Minibinder design against a Klebsiella CHAP domain-containing protein

Target sequence: MPNGYDLIDAARSQLNVKEEPLNSNSGPMVNTYLDYVGSPSGSPWCMAFVYWCSCQADIPGLPKTASVAKFYQESLALGKIISISDIAVGDIVLRVDYPVQANGQKPGDHAGIYTGTVDGVPQYISGNTISGKDSKNDGTSSYVDEHEMKHFNYAARFW

Starting binder: VKTPLEKLREAHKQLQRLRKEAERKPSPEVKKALDELEDAFEFAAGAVSIAGPNPTPEQAAYINRLVENFEEAYKALARALGLIR

Predicted complex (target, then binder):
């Protein structure tokens, strides 16, 4: 039976996949993720990446969408949403309509896969992200990366 | 006048410089200020990624505000490190 580690394995096979051209929301693998949810090249692609990973892991039942908000609403209707405080390794983690921060910023919607902790610090893997901690990139184009998980308010479990 | 991508590239370089300084002078104040700087960068980077290569004027204005927030977080970390007043 597929489990959350199968989802992580699919995601980790894609580490460092990046946009081509840079900053285009496009590229051979990025377009593949988007095709899996029926979204055009150039669309934001973090949720498409998660959906693609679920297909590789043979985990059925995920809402087929590039929209994190739609994914959340449909997953809620299916009874698949769990509290972020109850996550397990391999859960899908969601940032949806995240509260405005003290500095007036509202973090954008995002989705990824929880991979556990490193020295007590929660980690996740996602596409369409740029990490400030990672020097692999000049800061201009997103890629598939695994880094510290911050500012997430929901999770979903389909396995 | 710098594009959103040029601003983000400069912000990334600034972050890498101060992270190295923060690693040499760890403290709870420095860690908190570094966390806030990393958040500000990632919010700006997220907005640039969503907008793609052709941001609308509204998207560009929002990215500019996020870069301004990054610049304030940069100063806070620099102050925590004793590099500026």
């Amino acid at each position: 039976m597929p489990n959350g580690y199968d989802l992580i394995d699919a995601a980790r096979s894609q580490l460092n996949v990046k946009e081509e051209p840079l900053n285009s929301n496009s590229g051979p693998m990025v377009n593949t993720y988007l095709d899996y949810v029926g979204s055009p090249s150039g669309s934001p692609w973090c949720m498409a990446f998660v959906y693609w990973c679920s297909c590789q892991a043979d985990i059925p039942g995920l809402p087929k969408t590039a929209s994190v908000a739609k994914f959340y609403q449909e997953s809620l209707a299916l009874g698949k949403i769990i509290s972020i405080s109850d996550i397990a390794v391999g859960d899908i983690v969601l940032r949806v309509d995240y509260p405005v921060q003290a500095n007036g910023q509202k973090p954008g919607d995002h989705a990824g896969i929880y991979t556990g902790t490193v020295d007590g610090v929660p980690q996740y893997i996602s596409g369409n992200t740029i990490s400030g901690k990672d020097s692999k990139n000049d800061g201009t184009s997103s890629y598939v990366d695994e880094h510290e998980m911050k500012h997430f308010n929901y999770a979903a479990r389909f396995w | 006048v710098k594009t959103p991508l040029e601003k983000l590239r400069e912000a990334h370089k600034q972050l890498q410089r101060l992270r190295k300084e923060a690693e040499r002078k760890p403290s709870p104040e420095v860690k908190k200020a570094l966390d806030e700087l990393e958040d500000a960068f990632e919010f700006a980077a997220g907005a640039v990624s969503i907008a793609g290569p052709n941001p609308t004027p509204e998207q560009a204005a929002y990215i500019n505000r996020l870069v301004e927030n990054f610049e304030e977080a940069y100063k806070a970390l620099a102050r925590a490190l004793g590099l500026i007043r």

Every structure here is predicted, and every verdict on binding is computed from those structures rather than measured.

1. The first candidate is R9K+G46Q. Binder R9 rests against target T140, while binder G46 has no steady contact. The predicted verdict: beneficial. K9 keeps the contact and adds a salt bridge to target D138, and Q46 hydrogen-bonds to the backbone of target G108 and D109. Either new anchor could explain the gain, and both pass into the incumbent.

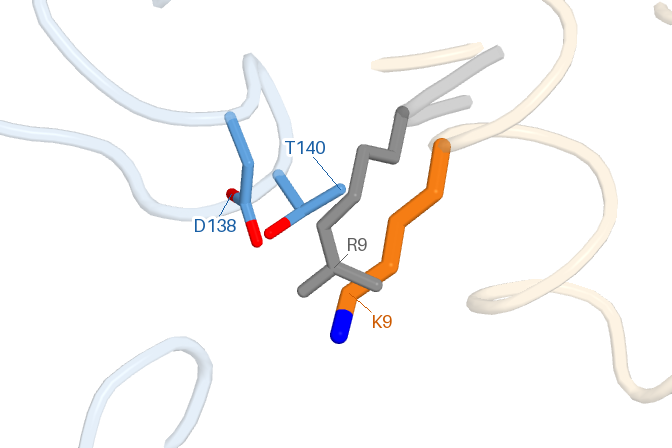
R9K beside target D138 and T140, with the old side chain gray, the new one orange and target residues blue. The close-ups each come from a single predicted structure, whose polar contacts are dashed; the text goes by what most predictions agree on, which may be fewer bonds.

2. L5E+L8V+Y62E replaces two helix 1 leucines, which touch target N23 and T140 respectively, and a helix 3 tyrosine bonded to the backbone of target K106. Assessed for binding, the candidate is predicted to hold less strongly than the incumbent. E5 and V8 both meet target T140, but E62 has no steady partner. The lost backbone bond may contribute.

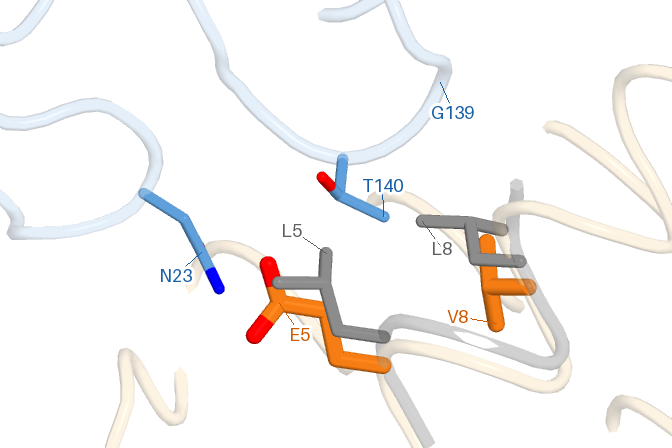
L5E+L8V near target N23, G139 and T140.

3. E38Q+F43Y alters helix 2, where E38 forms a salt bridge with target K133 and F43 nestles against target Q105, P107 and H151. The computed consequence for complex formation: a loss. Q38 touches target K133 without pairing charges, and Y43 hydrogen-bonds to target H151 but leaves Q105. The new bond apparently does not repay what is given up.

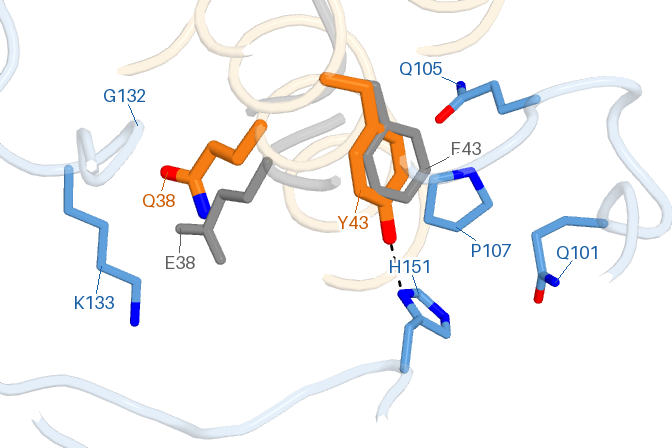
E38Q+F43Y with target Q105, P107, K133 and H151.

4. In R19K+D39Q+V48S, the outgoing R19 contacts target G132 and K133, D39 pairs with target K150 and touches H151, and V48 has no steady contact. Honestly, the prediction looks like a large step backward. K19 bonds to the backbone of target K133, Q39 bonds to target H151, and S48 grazes target N23. Losing the salt bridge to K150 is a plausible cause, though it is not isolated.

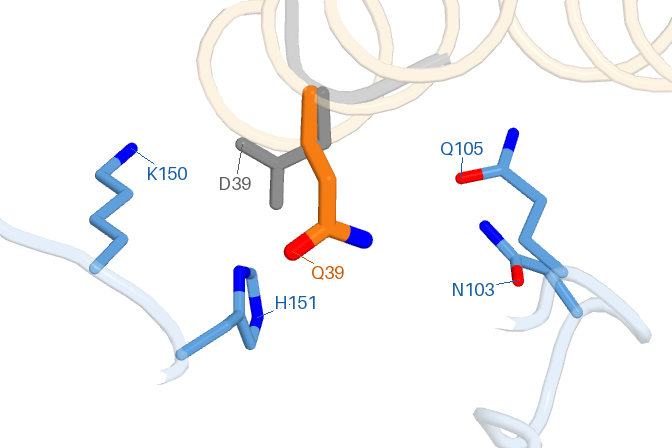
D39Q near target Q105, K150 and H151.

5. F43K+P53Q replaces the ring lying against target Q105, P107 and H151, and a loop proline that brushes target N23. The predicted verdict: strongly detrimental. The candidate cannot be placed reliably on the target, so no new contacts can be read. A flexible, charged lysine may be a poor substitute for a flat ring beside proline and histidine.

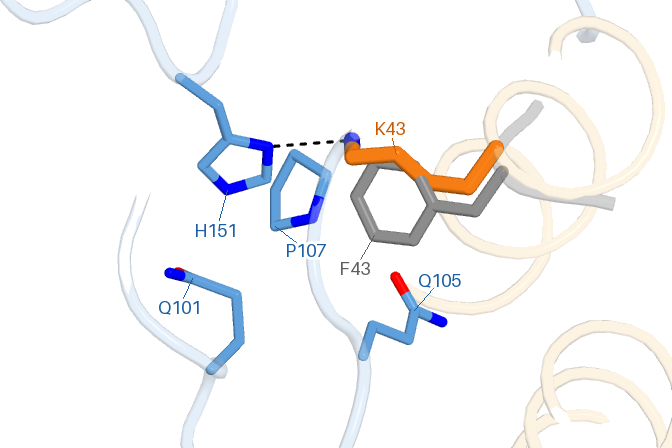
F43K with target Q101, Q105, P107 and H151.

6. E38A+F43Q again changes the partner of target K133 and the ring beside target P107. Binding is predicted to be far weaker than the incumbent's. A38 only grazes target G132 and K133, while Q43 keeps target Q105 but loses P107 and H151. Binder K9 also loses its salt bridge. Less aromatic packing and less charge pairing probably both matter.

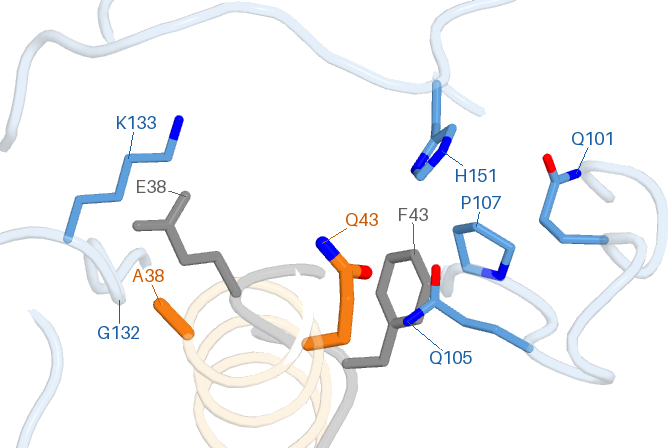
E38A+F43Q near target Q105, P107, K133 and H151.

7. D39E+A40L+F41L changes consecutive helix 2 residues, which respectively pair with target K150, brush target Q105 and lie against target G132. The computed consequence for complex formation: a large loss. No dependable bound arrangement emerges, so contacts cannot explain it. The longer acid or the extra bulk at binder position 40 might fit poorly.

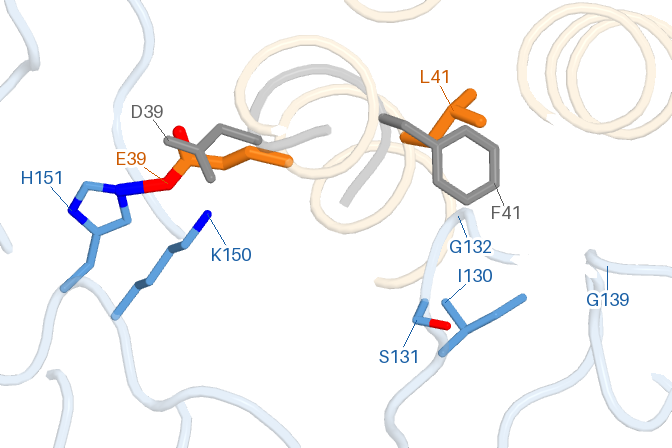
D39E+F41L with target I130, G132, K150 and H151.

8. E38W+P53N replaces the acid paired with target K133 and the proline just reaching target N23. This mutant looks like a step backward in the model. W38 lies against target G132 and K133, and N53 bonds to the backbone of target L22 and N23. Binder positions 38 and 9 both lose salt bridges, which may outweigh the additions.

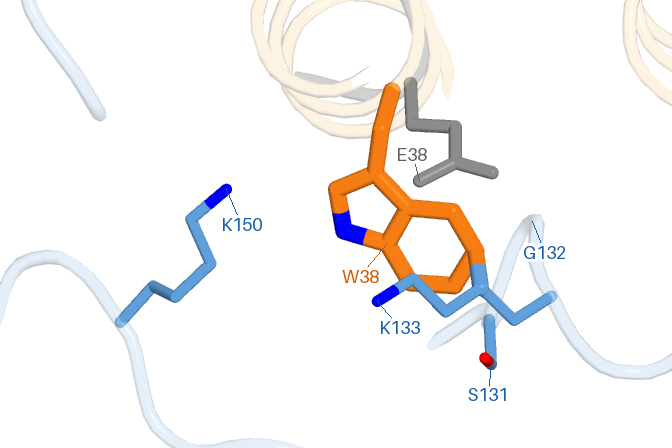
E38W near target S131, G132, K133 and K150.

9. In F41Y+I50N+Y62R, the outgoing F41 touches target G132, I50 grazes target N25 and P44, and Y62 bonds to the backbone of target K106. The predicted verdict: beneficial. Y41 meets target I130 and bonds to the backbone of target G139, N50 settles against target P44, and R62 preserves the K106 bond. The added hydroxyl plausibly suits exposed loop backbone, but credit cannot be divided. All three replacements join the incumbent.

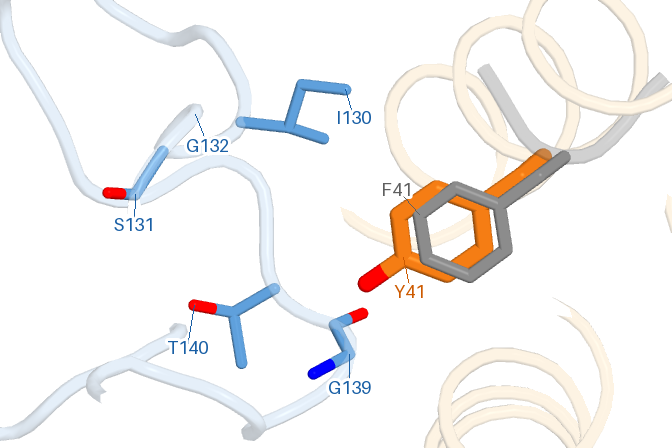
F41Y with target I130, G132 and G139.

10. K9Y+E36K+Q46I replaces a lysine touching target D138, a glutamate whose backbone bonds to target Q105, and a glutamine bonded to target D109, H110 and S141. The candidate is expected to bind far less strongly than the incumbent. Its placement is too uncertain to yield contacts. Isoleucine cannot make glutamine's side-chain hydrogen bonds, which is one possible reason.

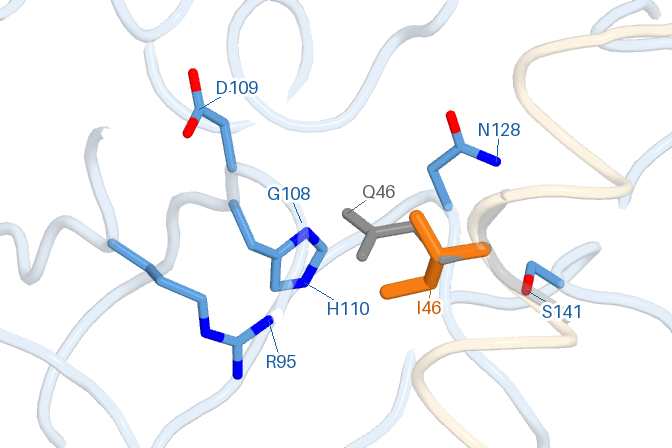
Q46I laid onto the earlier design's pose, near target G108, D109, H110 and S141.

11. A40T+A45H changes two helix 2 alanines whose backbones bond to target Q105 and S141 respectively. The modelled consequence for complex formation: a large loss. The binder adopts a different pose, with T40 skimming target P40 and H45 lacking a steady contact. Small side chains here may be what lets the helix approach its original site closely.

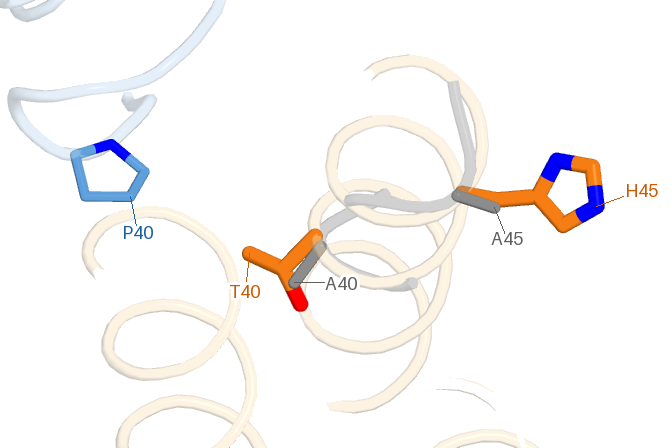
A40T+A45H near target P40, with the old binder laid onto the new pose.

12. L8K+D39H replaces a leucine that brushes target G139 and the aspartate engaging target K150 and H151. Frankly, this looks like a long step backward in predicted binding. No trustworthy pose results. Histidine lacks the negative charge that complements K150, a likely cost, although L8K may contribute.

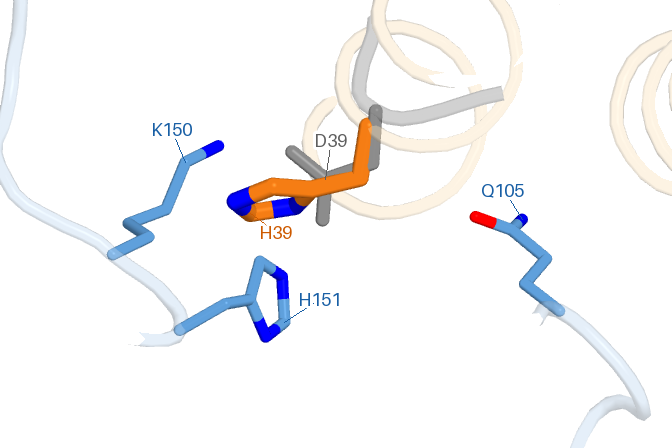
D39H laid onto the earlier design's pose, beside target Q105, K150 and H151.

13. In E36M+Q46R+N69E, the outgoing E36 bonds through its backbone to target Q105, Q46 engages target G108 to H110 and S141, and N69 bonds to the backbone of target G104. The computed verdict: strongly detrimental. M36 has no steady contact, and E69 touches target Q105 without the backbone bond. R46 bonds to target H110 and N128 but sits close to target R95, so repulsion may offset those bonds.

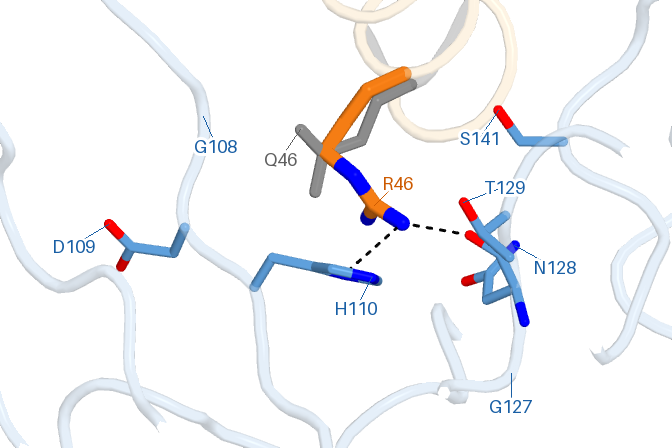
Q46R among target G108, D109, H110 and N128.

14. Q16Y+E36N+A45P changes residues hydrogen-bonded to target D134, Q105 and S141 respectively. Binding is predicted to be weaker than the incumbent's. Y16 leans on target D134, N36 grazes target N103 and Q105, and P45 meets target I130, G139 and T140. Trading hydrogen bonds for simple contact may be costly, and proline may also strain helix 2.

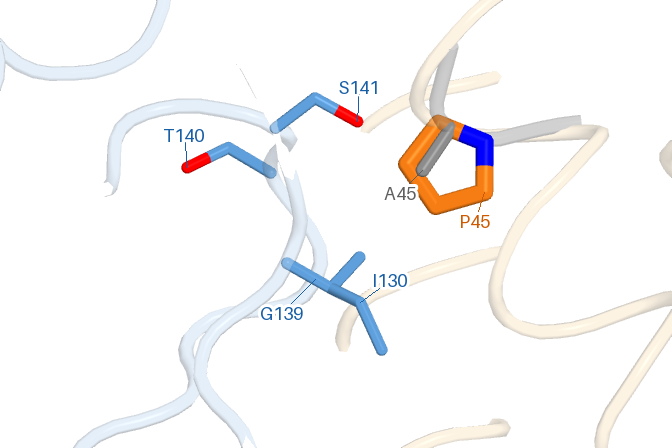
A45P with target I130, G139, T140 and S141.

15. L5K+N69E replaces the leucine touching target N23 and the asparagine bonded to the backbone of target G104. The predicted consequence for complex formation: a large loss. K5 shifts to target T140, and E69 again touches target Q105 without the bond. Glutamate cannot donate a hydrogen bond as asparagine does, which makes N69E a suspect, though it is never tried alone.

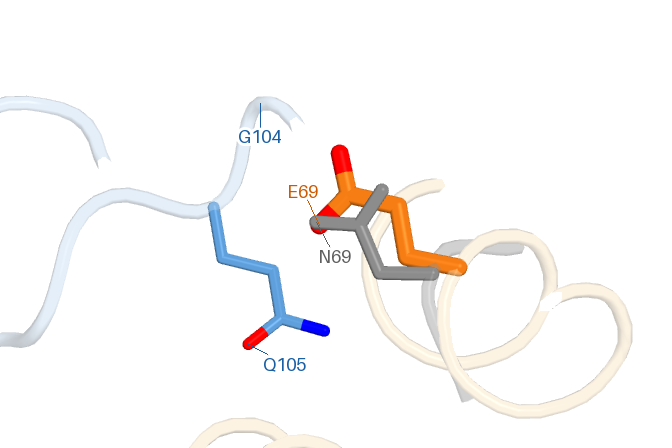
N69E beside target G104 and Q105.

16. Y41S+L66Y replaces the tyrosine engaging target I130 and G139 and a helix 3 leucine that just reaches target K106. Honestly, the prediction looks like an improvement. S41 only brushes target I130, whereas Y66 lies against target Q105 and hydrogen-bonds to it and to the backbone of K106. A firmer hold on that loop plausibly outweighs the contacts surrendered at binder position 41. Both replacements are kept.

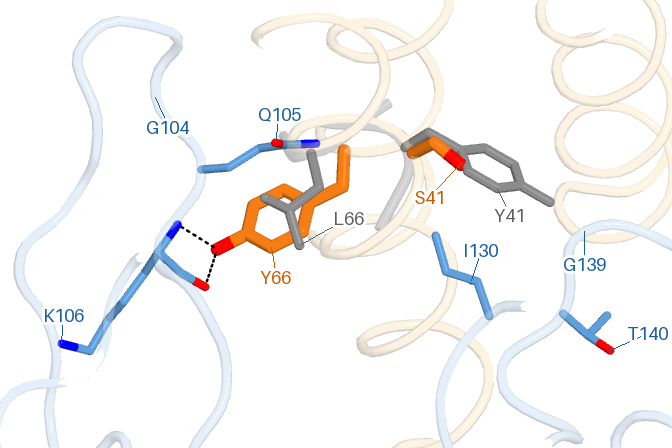
Y41S+L66Y with target Q105, K106, I130 and G139.

Candidate 16 is the best overall, with a confidently modelled interface and far better predicted binding than the start. It carries R9K+F41S+G46Q+I50N+Y62R+L66Y.

Final binder: VKTPLEKLKEAHKQLQRLRKEAERKPSPEVKKALDELEDASEFAAQAVSNAGPNPTPEQAARINRYVENFEEAYKALARALGLIR

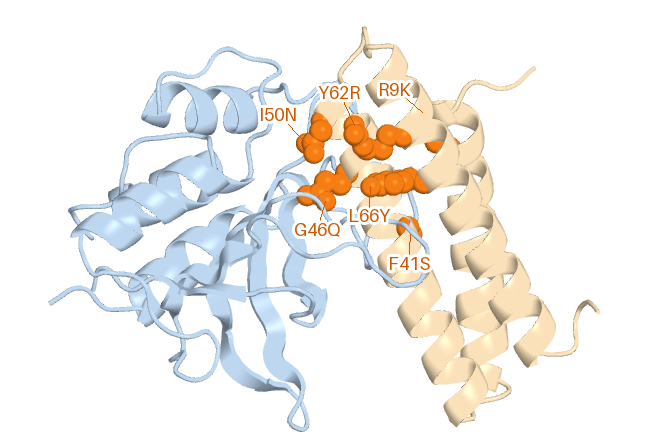
The final complex, with the target pale blue, the binder pale orange and side chains that differ from the start as orange spheres.

The predictions favor a binder that meets this target's loops with hydrogen bonds, matched charges and well-placed rings. Because replacements always come in groups, each positional preference is an inference. Helix 2 carries most of the interface: an aspartate at 39 pairs with target K150, a glutamate at 42 with target R95, and a phenylalanine at 43 covers target Q105, P107 and H151. A glutamine at 46 bonds to the backbone of target G108 and D109, and a serine at 49 to target N25 and N128. Glutamate also appears preferable at binder position 38, although its salt bridge is not among the final contacts.

On helix 1, K9 and H12 engage the target loop around N137 and D138. On helix 3, a tyrosine at 66 and a neutral amide at 69 hold the loop around target Q105. Binder position 41 does not appear to need a ring, at least alongside Y66.

The predictions disfavor candidates that replace binder E38, D39 or F43, even conservatively, enlarge the alanines at 40 and 45, put isoleucine or arginine at 46, or place glutamate at 62 or 69.